Biochemist: The target is transcription elongation factor GreA from Bacteroidota: METPTYLTKEGFEKLKNKLNKLIHEERPQIAQMIAEAREKGDITENAEYDAAKDAQSKLENEISQLQLLLANVKIIEEDEIDKSQVRILTVVTIKNLSNNQIISYKLVPDKEADLKQKHLGINSPVAQALLGKKIDDIVEINVPAGIIKYKILKIE

The starting nanobody, numbered sequentially, is: QVQLVESGGGLVQAGGSLRLSCAASGRTDGIDYMGWFRQAPGKERESVAAIRLSDGSTHYADSVKGRFTISRDNSKNTVYLQMNSLKPEDTAVYYCAAALAEWFTGLNVYQYWGQGTQVTVSS

The two are predicted to dock like this:
């Protein structure tokens, strides 16, 4: 039995909008491409037709996968989060005590992880080590080079 | 899930040698590093050695350099720790650990651990 997919309200709406575009914009465009390719002759040796059919197959698979994902979603609400400790949807600022480097991550559902925005998926090893910790806590992470110590500077 | 099983621990006289083995099973396809940690009674756990499975590069704690060698078999599912010139201060429980590649933070964090094997070096 499949467990629900956890998303923020914003993440859910983003995926719904993507599905809507696939169904109402891309699907008709590909249907038109197929129709135009058929008008150009024998479909068994028509490279344009073959390319359009391949694009159709990929589109329908993407639509099906997104429909299945969206059918089993549970929304996580940001404004109910106690920020006295590190939790999902908090922004955690940490200092690497060996090199004084400071970095911030927002902990998010895994499906909403985004490297460019520094949105760290909740099931990543670093996120798991940070969960439940409070400001000034020291978190130790075991890596090949040894042990990295992070100090939690801020939770927001 | 990844399971790690250590073997090869035991009692040995100072100056002697032991070879530890760690076999990984389960979903091993994402493992990037394997390594050894140790913990003596009343002390903090410390890193001993690590090997990157893709290219064989290694890292050692200063306290064991020149005495310990980490290696891997061709399957990349088993690593070994050859421990030579053992000293009483090497006495500890030795733990095998495995880390997946972590593209997001760039860190290889050890997520999987064995139950440990006792190494005792008598004087």
């Amino acid at each position: 039995m499949e467990t629900p997919t956890y998303l923020t309200k914003e993440g859910f709406e983003k995926l719904k909008n993507k599905l809507n575009k696939l169904i109402h914009e891309e699907r008709p465009q590909i249907a038109q491409m197929i129709a135009e390719a058929r008008e150009k002759g024998d479909i068994t040796e028509n490279a344009e037709y073959d390319a359009a059919k391949d694009a159709q197959s990929k589109l329908e698979n993407e639509i099906s996968q997104l429909q299945l994902l969206l059918a089993n979603v549970k929304i996580i609400e940001e404004d109910e989060i106690d920020k006295s400790q590190v939790r999902i949807l908090t922004v955690v600022t940490i200092k690497n005590l060996s090199n004084n480097q400071i970095i911030s991550y927002k902990l998010v559902p895994d499906k909403e992880a985004d490297l460019k925005q520094k949105h760290l998926g909740i099931n990543s090893p670093v996120a798991q080590a940070l969960l439940g910790k409070k400001i000034d806590d020291i978190v130790e992470i075991n890596v090949p080079a040894g042990i990295i110590k992070y100090k939690i500077l801020k939770i927001e | 899930q990844v399971q790690l099983v250590e073997s090869g621990g035991g009692l040995v006289q100072a100056g002697g040698s032991l070879r530890l083995s760690c076999a990984a099973s389960g979903r091993t396809d994402g493992i990037d590093y394997m390594g050894w940690f140790r913990q003596a009674p009343g002390k903090e756990r410390e890193s001993v050695a690590a090997i990157r499975l893709s290219d064989g590069s290694t890292h050692y704690a200063d306290s064991v350099k020149g005495r310990f060698t980490i290696s891997r078999d061709n399957s990349k599912n088993t690593v070994y720790l050859q421990m030579n010139s053992l000293k009483p201060e090497d006495t500890a429980v030795y733990y095998c650990a495995a880390a997946l590649a972590e593209w997001f933070t760039g860190l290889n964090v050890y997520q999987y651990w064995g139950q440990g094997t006792q190494v005792t070096v008598s004087s």

Structural biologist: All structures and binding effects here come from building and scoring models, not from measurement.

Biochemist: What does Y33I/L107I do? The binder's Tyr33, in CDR1, rests on target Pro144, and its Leu107, in CDR3, on target Ile148.

Structural biologist: Computed binding falls sharply, and the mutant has no reliable placement on the target. Losing a ring against proline could matter, as could branching next to the backbone at 107, but I can't separate them.

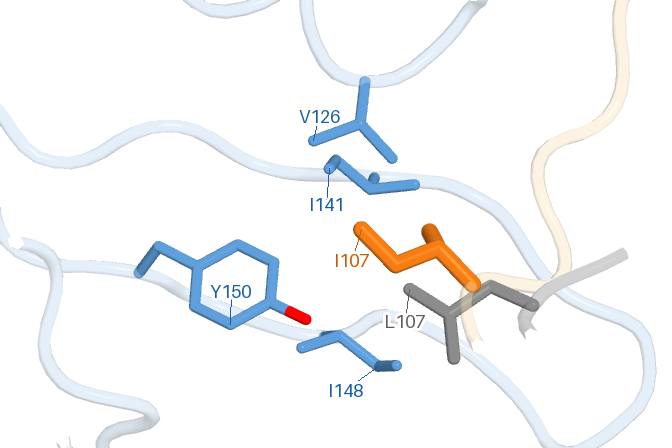
L107I overlaid on the earlier pose near target Ile148 and Tyr150, with the old side chain gray, the new one orange and target residues blue, as in all close-ups. The close-ups each come from a single predicted structure, whose polar contacts are dashed; only those that persist from model to model count as bonds in the text.

Biochemist: And E102I/Q111Y, both in CDR3? Glu102 only grazes target Ser124 and Pro125, while Gln111 lies against that proline.

Structural biologist: It is far inferior by the score, with no trustworthy pose. Both changes make polar positions more hydrophobic, which may not suit this edge of the site.

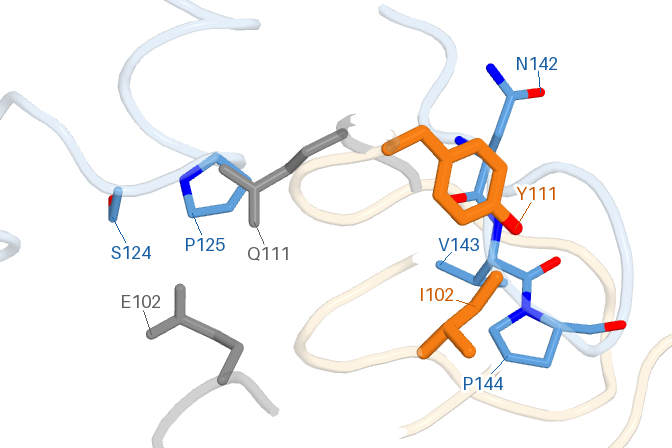
E102I/Q111Y overlaid on the earlier pose beside target Ser124 and Pro125.

Biochemist: Take F104M/Y110F, also in CDR3. Phe104 touches target Ala113, Asp114, Leu115, Lys118, His119 and Leu120. Tyr110 lies along target Asn142, Val143 and Pro144, with a backbone-to-backbone hydrogen bond to Asn142.

Structural biologist: Computed binding is essentially unchanged, so the start remains the reference. Phe110 keeps those contacts, suggesting the hydroxyl is dispensable here. Met104 meets target Ala113, Leu120 and Gly121, and new hydrogen bonds from the binder's Glu102 to target Ser124 and the Val126 backbone may offset the lost ring.

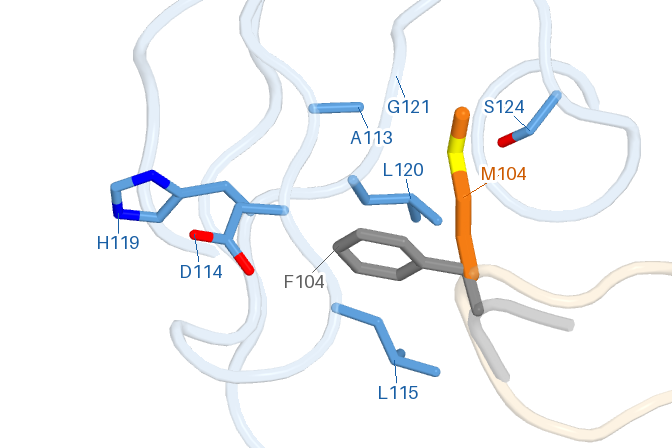
F104M among target Ala113, Leu120 and Gly121.

Biochemist: What about H59Y/T105D? His59, in CDR2, contacts target Ala145, and Thr105, in CDR3, contacts target Val126.

Structural biologist: The modelled interface improves, and this becomes the reference. Tyr59 stays on Ala145, while Asp105 hydrogen-bonds to target Asn96 and Tyr150 and touches Ile103. The binder's Phe104 shifts toward target Ile103 and Val126, and its framework Ser47 bonds to the Pro144 backbone. A carboxylate finding hydrogen-bond donors is a plausible cause, though Tyr59 may contribute.

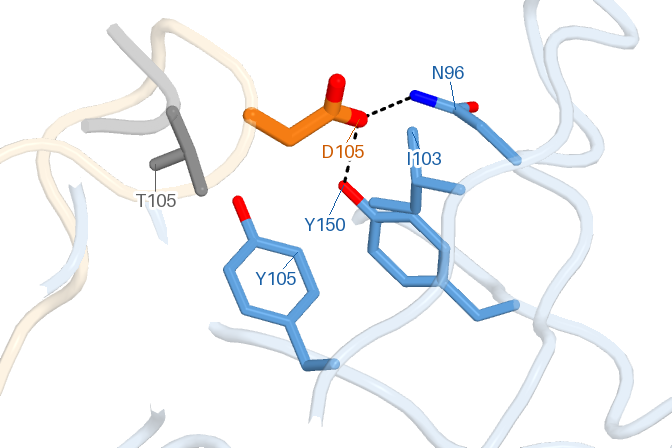
T105D near target Asn96, Ile103 and Tyr150, with the old binder laid onto the new pose.

Biochemist: How does F104Y/Y110F fare? Phe104 now sits among target Ile94, Ile103, Tyr105, Leu120, Val126 and Tyr150, and Tyr110 still follows Asn142 to Pro144.

Structural biologist: It is predicted to bind much more weakly and finds no dependable pose. Phe110 was tolerated earlier, so the hydroxyl added at 104 may fit poorly in this particular loop, although the combination could be responsible.

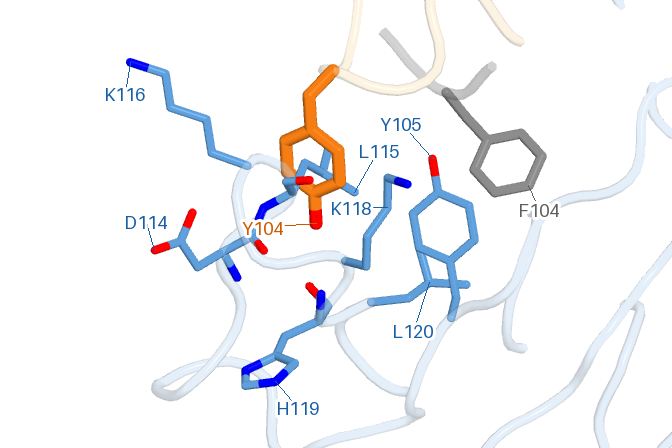
F104Y overlaid on the earlier pose near target Tyr105, Leu115 and Leu120.

Biochemist: In A50P/N108F, both original residues touch target Pro144, Ala50 from CDR2 and Asn108 from CDR3.

Structural biologist: The pair is expected to reduce affinity greatly, and the binder's position becomes uncertain. Proline could distort the binder's strand, or phenylalanine could crowd the space around Pro144.

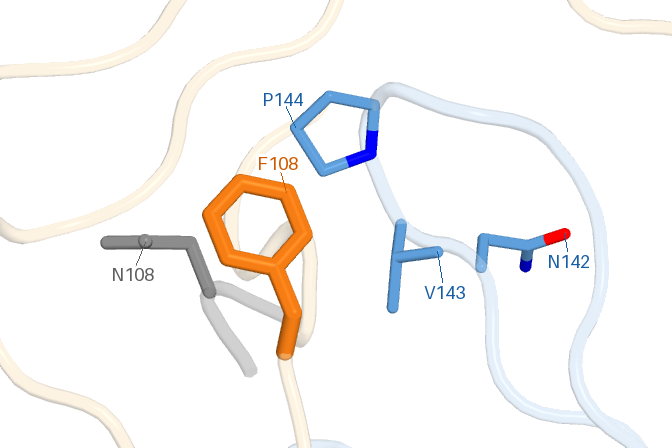
N108F overlaid on the earlier pose beside target Asn142, Val143 and Pro144.

Biochemist: And Y33N/D105Y? Tyr33 lies on target Pro144, and Asp105 bonds to target Asn96 and Tyr150 while touching Ile103.

Structural biologist: The modelled interface deteriorates badly, leaving no credible arrangement. The mutant gives up both the ring on the proline and the compact carboxylate, and either loss might be enough.

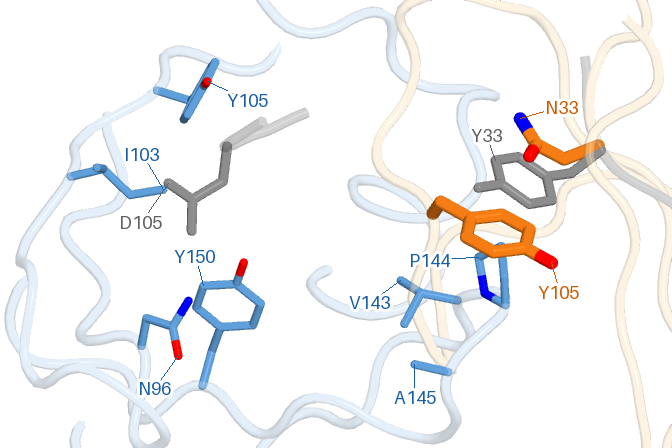
Y33N/D105Y overlaid on the earlier pose near target Pro144, Asn96 and Tyr150.

Biochemist: What happens with L107Y/Q111R? Leu107 contacts target Val143 and Ile148, and Gln111 contacts target Pro125.

Structural biologist: Computed binding goes up, and both changes enter the reference. Tyr107 keeps the hydrophobic contacts and adds a hydrogen bond to target Asn96, while Arg111 stays on Pro125. Tyrosine seems suited to a nonpolar patch with a polar rim, but its share of the gain isn't isolated.

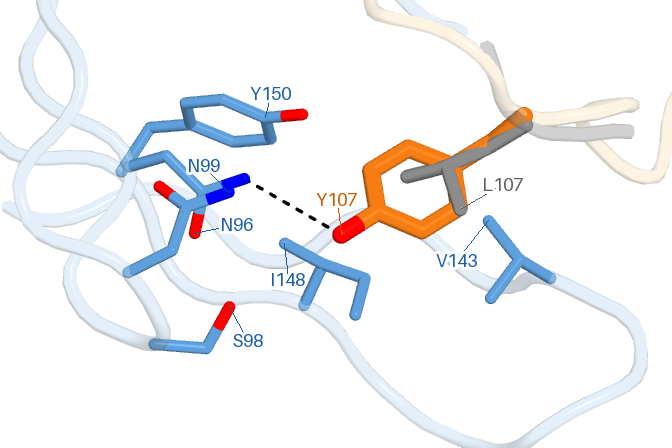
L107Y beside target Asn96, Val143 and Ile148.

Biochemist: Consider F104T/D105S. Phe104 occupies the hydrophobic patch around target Ile94, Leu120 and Val126, and Asp105 bonds to target Asn96 and Tyr150.

Structural biologist: That mutant is far inferior by the score. Thr104 reaches only target Tyr105 and Val126, and Ser105 hydrogen-bonds to that tyrosine instead of the aspartate's partners. The smaller side chains probably leave too much of the surface uncovered.

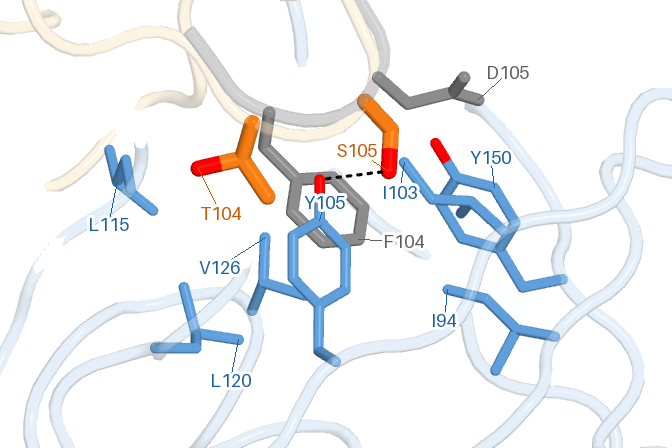
F104T/D105S near target Tyr105, Val126 and Tyr150.

Biochemist: What about F104D/R111A, with Phe104 in that same patch and Arg111 against target Pro125?

Structural biologist: Predicted binding is much weaker. Asp104 leaves the patch for target Leu115 and a salt bridge with Lys118, while Ala111 still touches Pro125. The binder's Trp103 moves onto target Leu115, Leu120 and Val126, and its Asp105 loses the bond to Asn96. The salt bridge apparently cannot repay the combined losses.

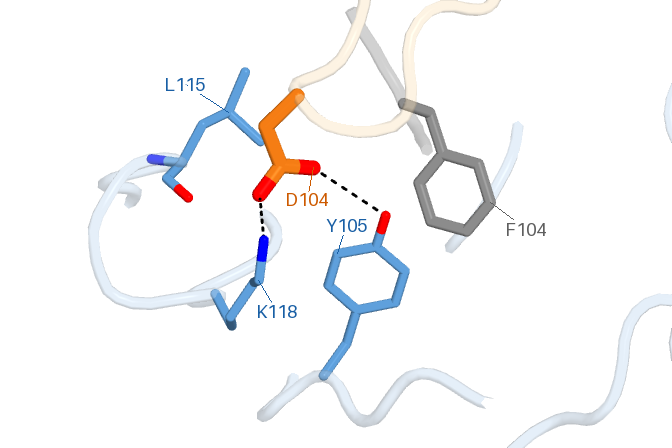
F104D near target Leu115 and Lys118, with the old binder laid onto the new pose.

Biochemist: And V109S/R111I? Val109, in CDR3, nestles against target Pro125, Val126 and Ile141, and Arg111 shares the proline.

Structural biologist: Computed binding drops steeply, and no pose is convincing. Serine is a poor chemical match for those nonpolar neighbours, though Ile111 could also be at fault.

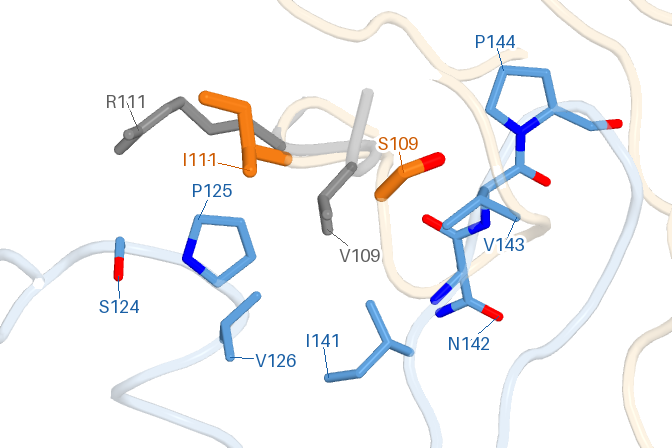
V109S/R111I overlaid on the earlier pose near target Pro125, Val126 and Ile141.

Biochemist: How about D105E/R111Y? Asp105 bonds to target Asn96 and Tyr150, and Arg111 rests on target Pro125.

Structural biologist: The modelled interface deteriorates markedly. Glu105 trades those bonds for one to target Tyr105 and a salt bridge with Lys118. Tyr111 keeps Pro125 and bonds to the target's Asn123 backbone, while the binder's Phe104 loses Ile94. I suspect the longer acid pulls the loop out of place, so the new bonds come at a price.

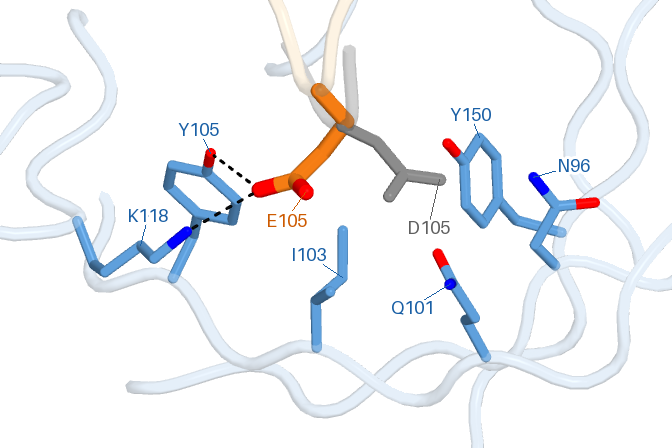
D105E among target Asn96, Tyr105, Lys118 and Tyr150.

Biochemist: Y33R/R111K replaces the tyrosine on target Pro144 and the arginine on target Pro125. What follows?

Structural biologist: A large reduction in affinity is expected. Yet both new residues keep their prolines, and the binder's Tyr59 gains contact with Pro144. The contacts don't explain this result.

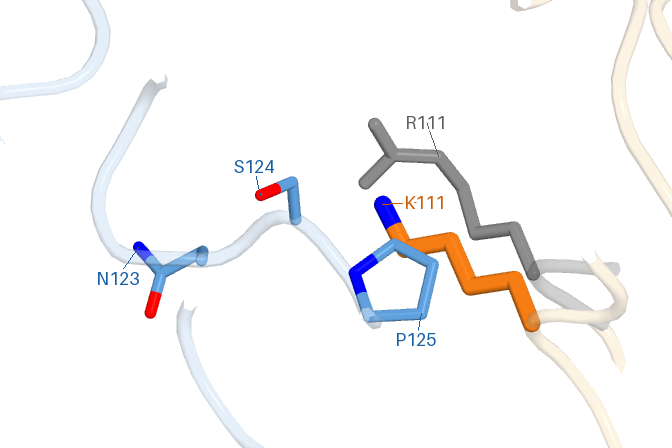
R111K beside target Asn123, Ser124 and Pro125.

Biochemist: What of Y107F/Y110D? Tyr107 bonds to target Asn96 and covers Val143 and Ile148, while Tyr110 runs along target Asn142 to Pro144.

Structural biologist: By the score it is far inferior, and it cannot be placed with confidence. Phe107 lacks the hydroxyl for Asn96, and Asp110 puts a charge where a ring met valine and proline. The latter may cost more, since Leu107 managed without a hydroxyl.

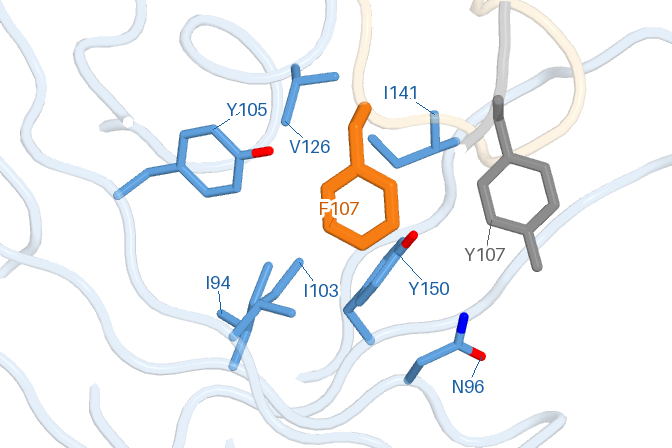
Y107F overlaid on the earlier pose near target Asn96 and Tyr150.

Biochemist: And W103L/F104Y? Trp103, in CDR3, just brushes target Leu115. Phe104 sits among target Ile94, Ile103, Tyr105, Leu120, Val126 and Tyr150.

Structural biologist: This mutant is predicted to bind more tightly and becomes the reference. Leu103 still hardly meets Leu115, but Tyr104 now lies against target Leu115, Leu120, Ser124, Pro125 and Val126. The binder's Asp105 gains a backbone hydrogen bond with target Tyr105. F104Y fared poorly alongside Y110F, so context evidently matters. Perhaps the smaller neighbour lets the ring settle differently.

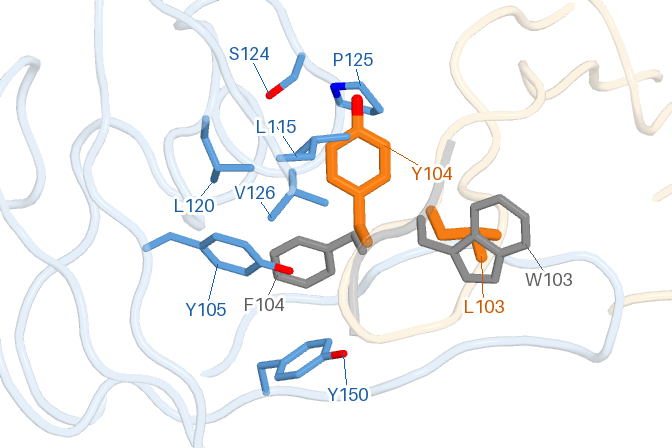
W103L/F104Y near target Leu115, Leu120, Pro125 and Val126.

Biochemist: What does Y33L/R111G do? Tyr33 still contacts target Pro144, and Arg111 target Pro125.

Structural biologist: Computed binding goes far down, with no reliable pose. Leucine may not reproduce the ring's flat contact, while glycine removes a side chain and could loosen CDR3.

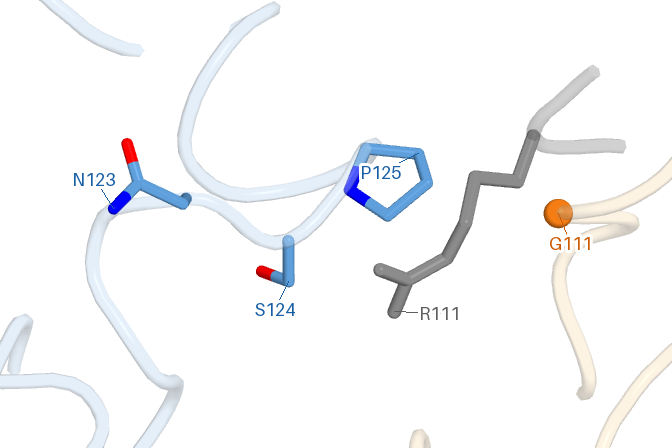
R111G overlaid on the earlier pose beside target Ser124 and Pro125.

Biochemist: Take Y107L/V109M. Tyr107 spans target Asn96, Val143 and Ile148, and Val109 meets target Pro125, Val126 and Ile141.

Structural biologist: The mutant is expected to reduce affinity severely, and its placement is doubtful. Leucine cannot make the bond to Asn96, and methionine may be too long for valine's niche.

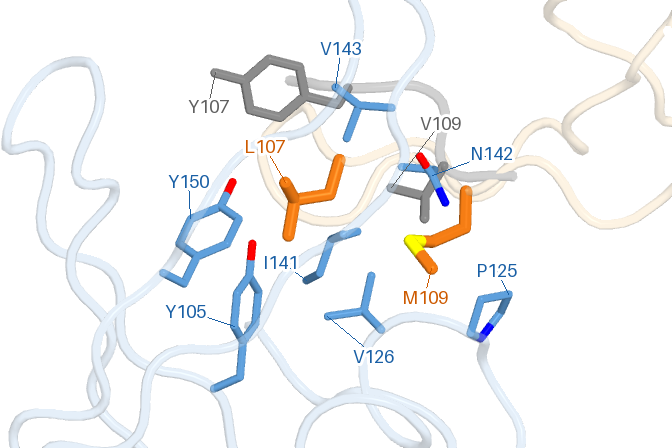
Y107L/V109M overlaid on the earlier pose near target Val126, Ile141 and Val143.

Biochemist: And D105S/Y107L? Asp105 touches target Ile103 and bonds to target Tyr105 and Tyr150, while Tyr107 holds Asn96, Val143 and Ile148.

Structural biologist: The modelled interface deteriorates greatly. Ser105 makes no lasting contact, Leu107 retains only Ile148, and the binder's Tyr104 loses target Leu115 and Pro125. Removing both polar anchors probably unsettles the surrounding loop.

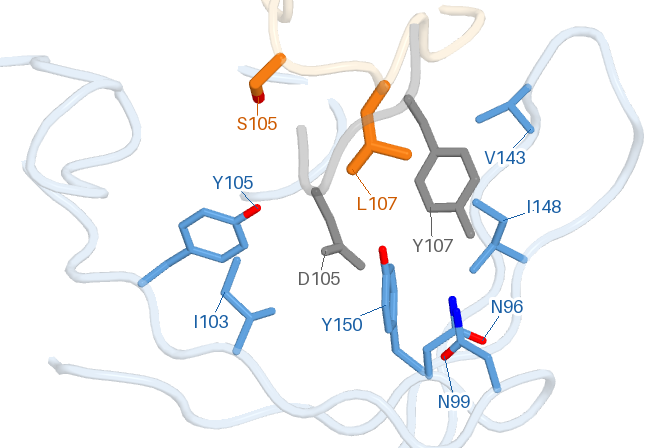
D105S/Y107L near target Asn96, Ile148 and Tyr150.

Biochemist: Which design is best overall?

Structural biologist: The one carrying H59Y/W103L/F104Y/T105D/L107Y/Q111R. It is far superior to the start by the score, and its modelled interface is confident: QVQLVESGGGLVQAGGSLRLSCAASGRTDGIDYMGWFRQAPGKERESVAAIRLSDGSTYYADSVKGRFTISRDNSKNTVYLQMNSLKPEDTAVYYCAAALAELYDGYNVYRYWGQGTQVTVSS

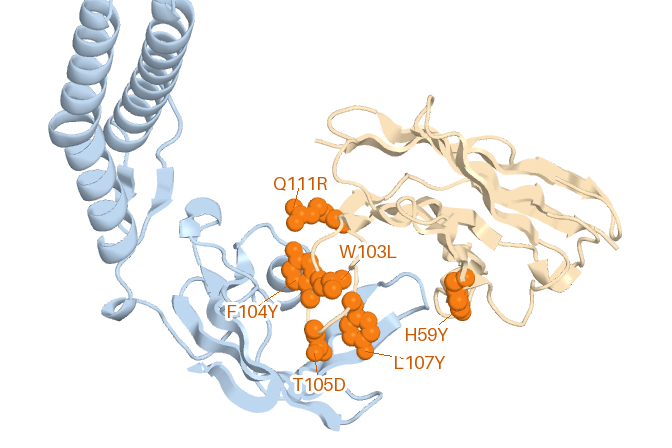
The final complex, with the target pale blue, the binder pale orange and the side chains that differ from the start as orange spheres.

Biochemist: So what does this target want from a binder?

Structural biologist: The predictions favor an interface carried mainly by CDR3. They suggest a large, mostly nonpolar residue at 104 for target Leu120 and Val126, ideally tyrosine paired with Leu103. They favor aspartate at 105 to bond to target Tyr150, and tyrosine at 107 to reach Asn96 while covering Val143 and Ile148. Compact valine suits 109, and an aromatic ring suits 110, whose backbone pairs with target Asn142. The best design also has Arg111 on target Pro125, Tyr59 on Ala145, and Tyr33, Ala50 and Asn108 around Pro144.

The predictions argue against replacing Tyr33, small or charged residues at 104, resizing Asp105 or Val109, and crowding target Pro144. Salt bridges to target Lys118 appear only in mutants with much weaker computed binding. Because every change came with a partner, these preferences remain inferences.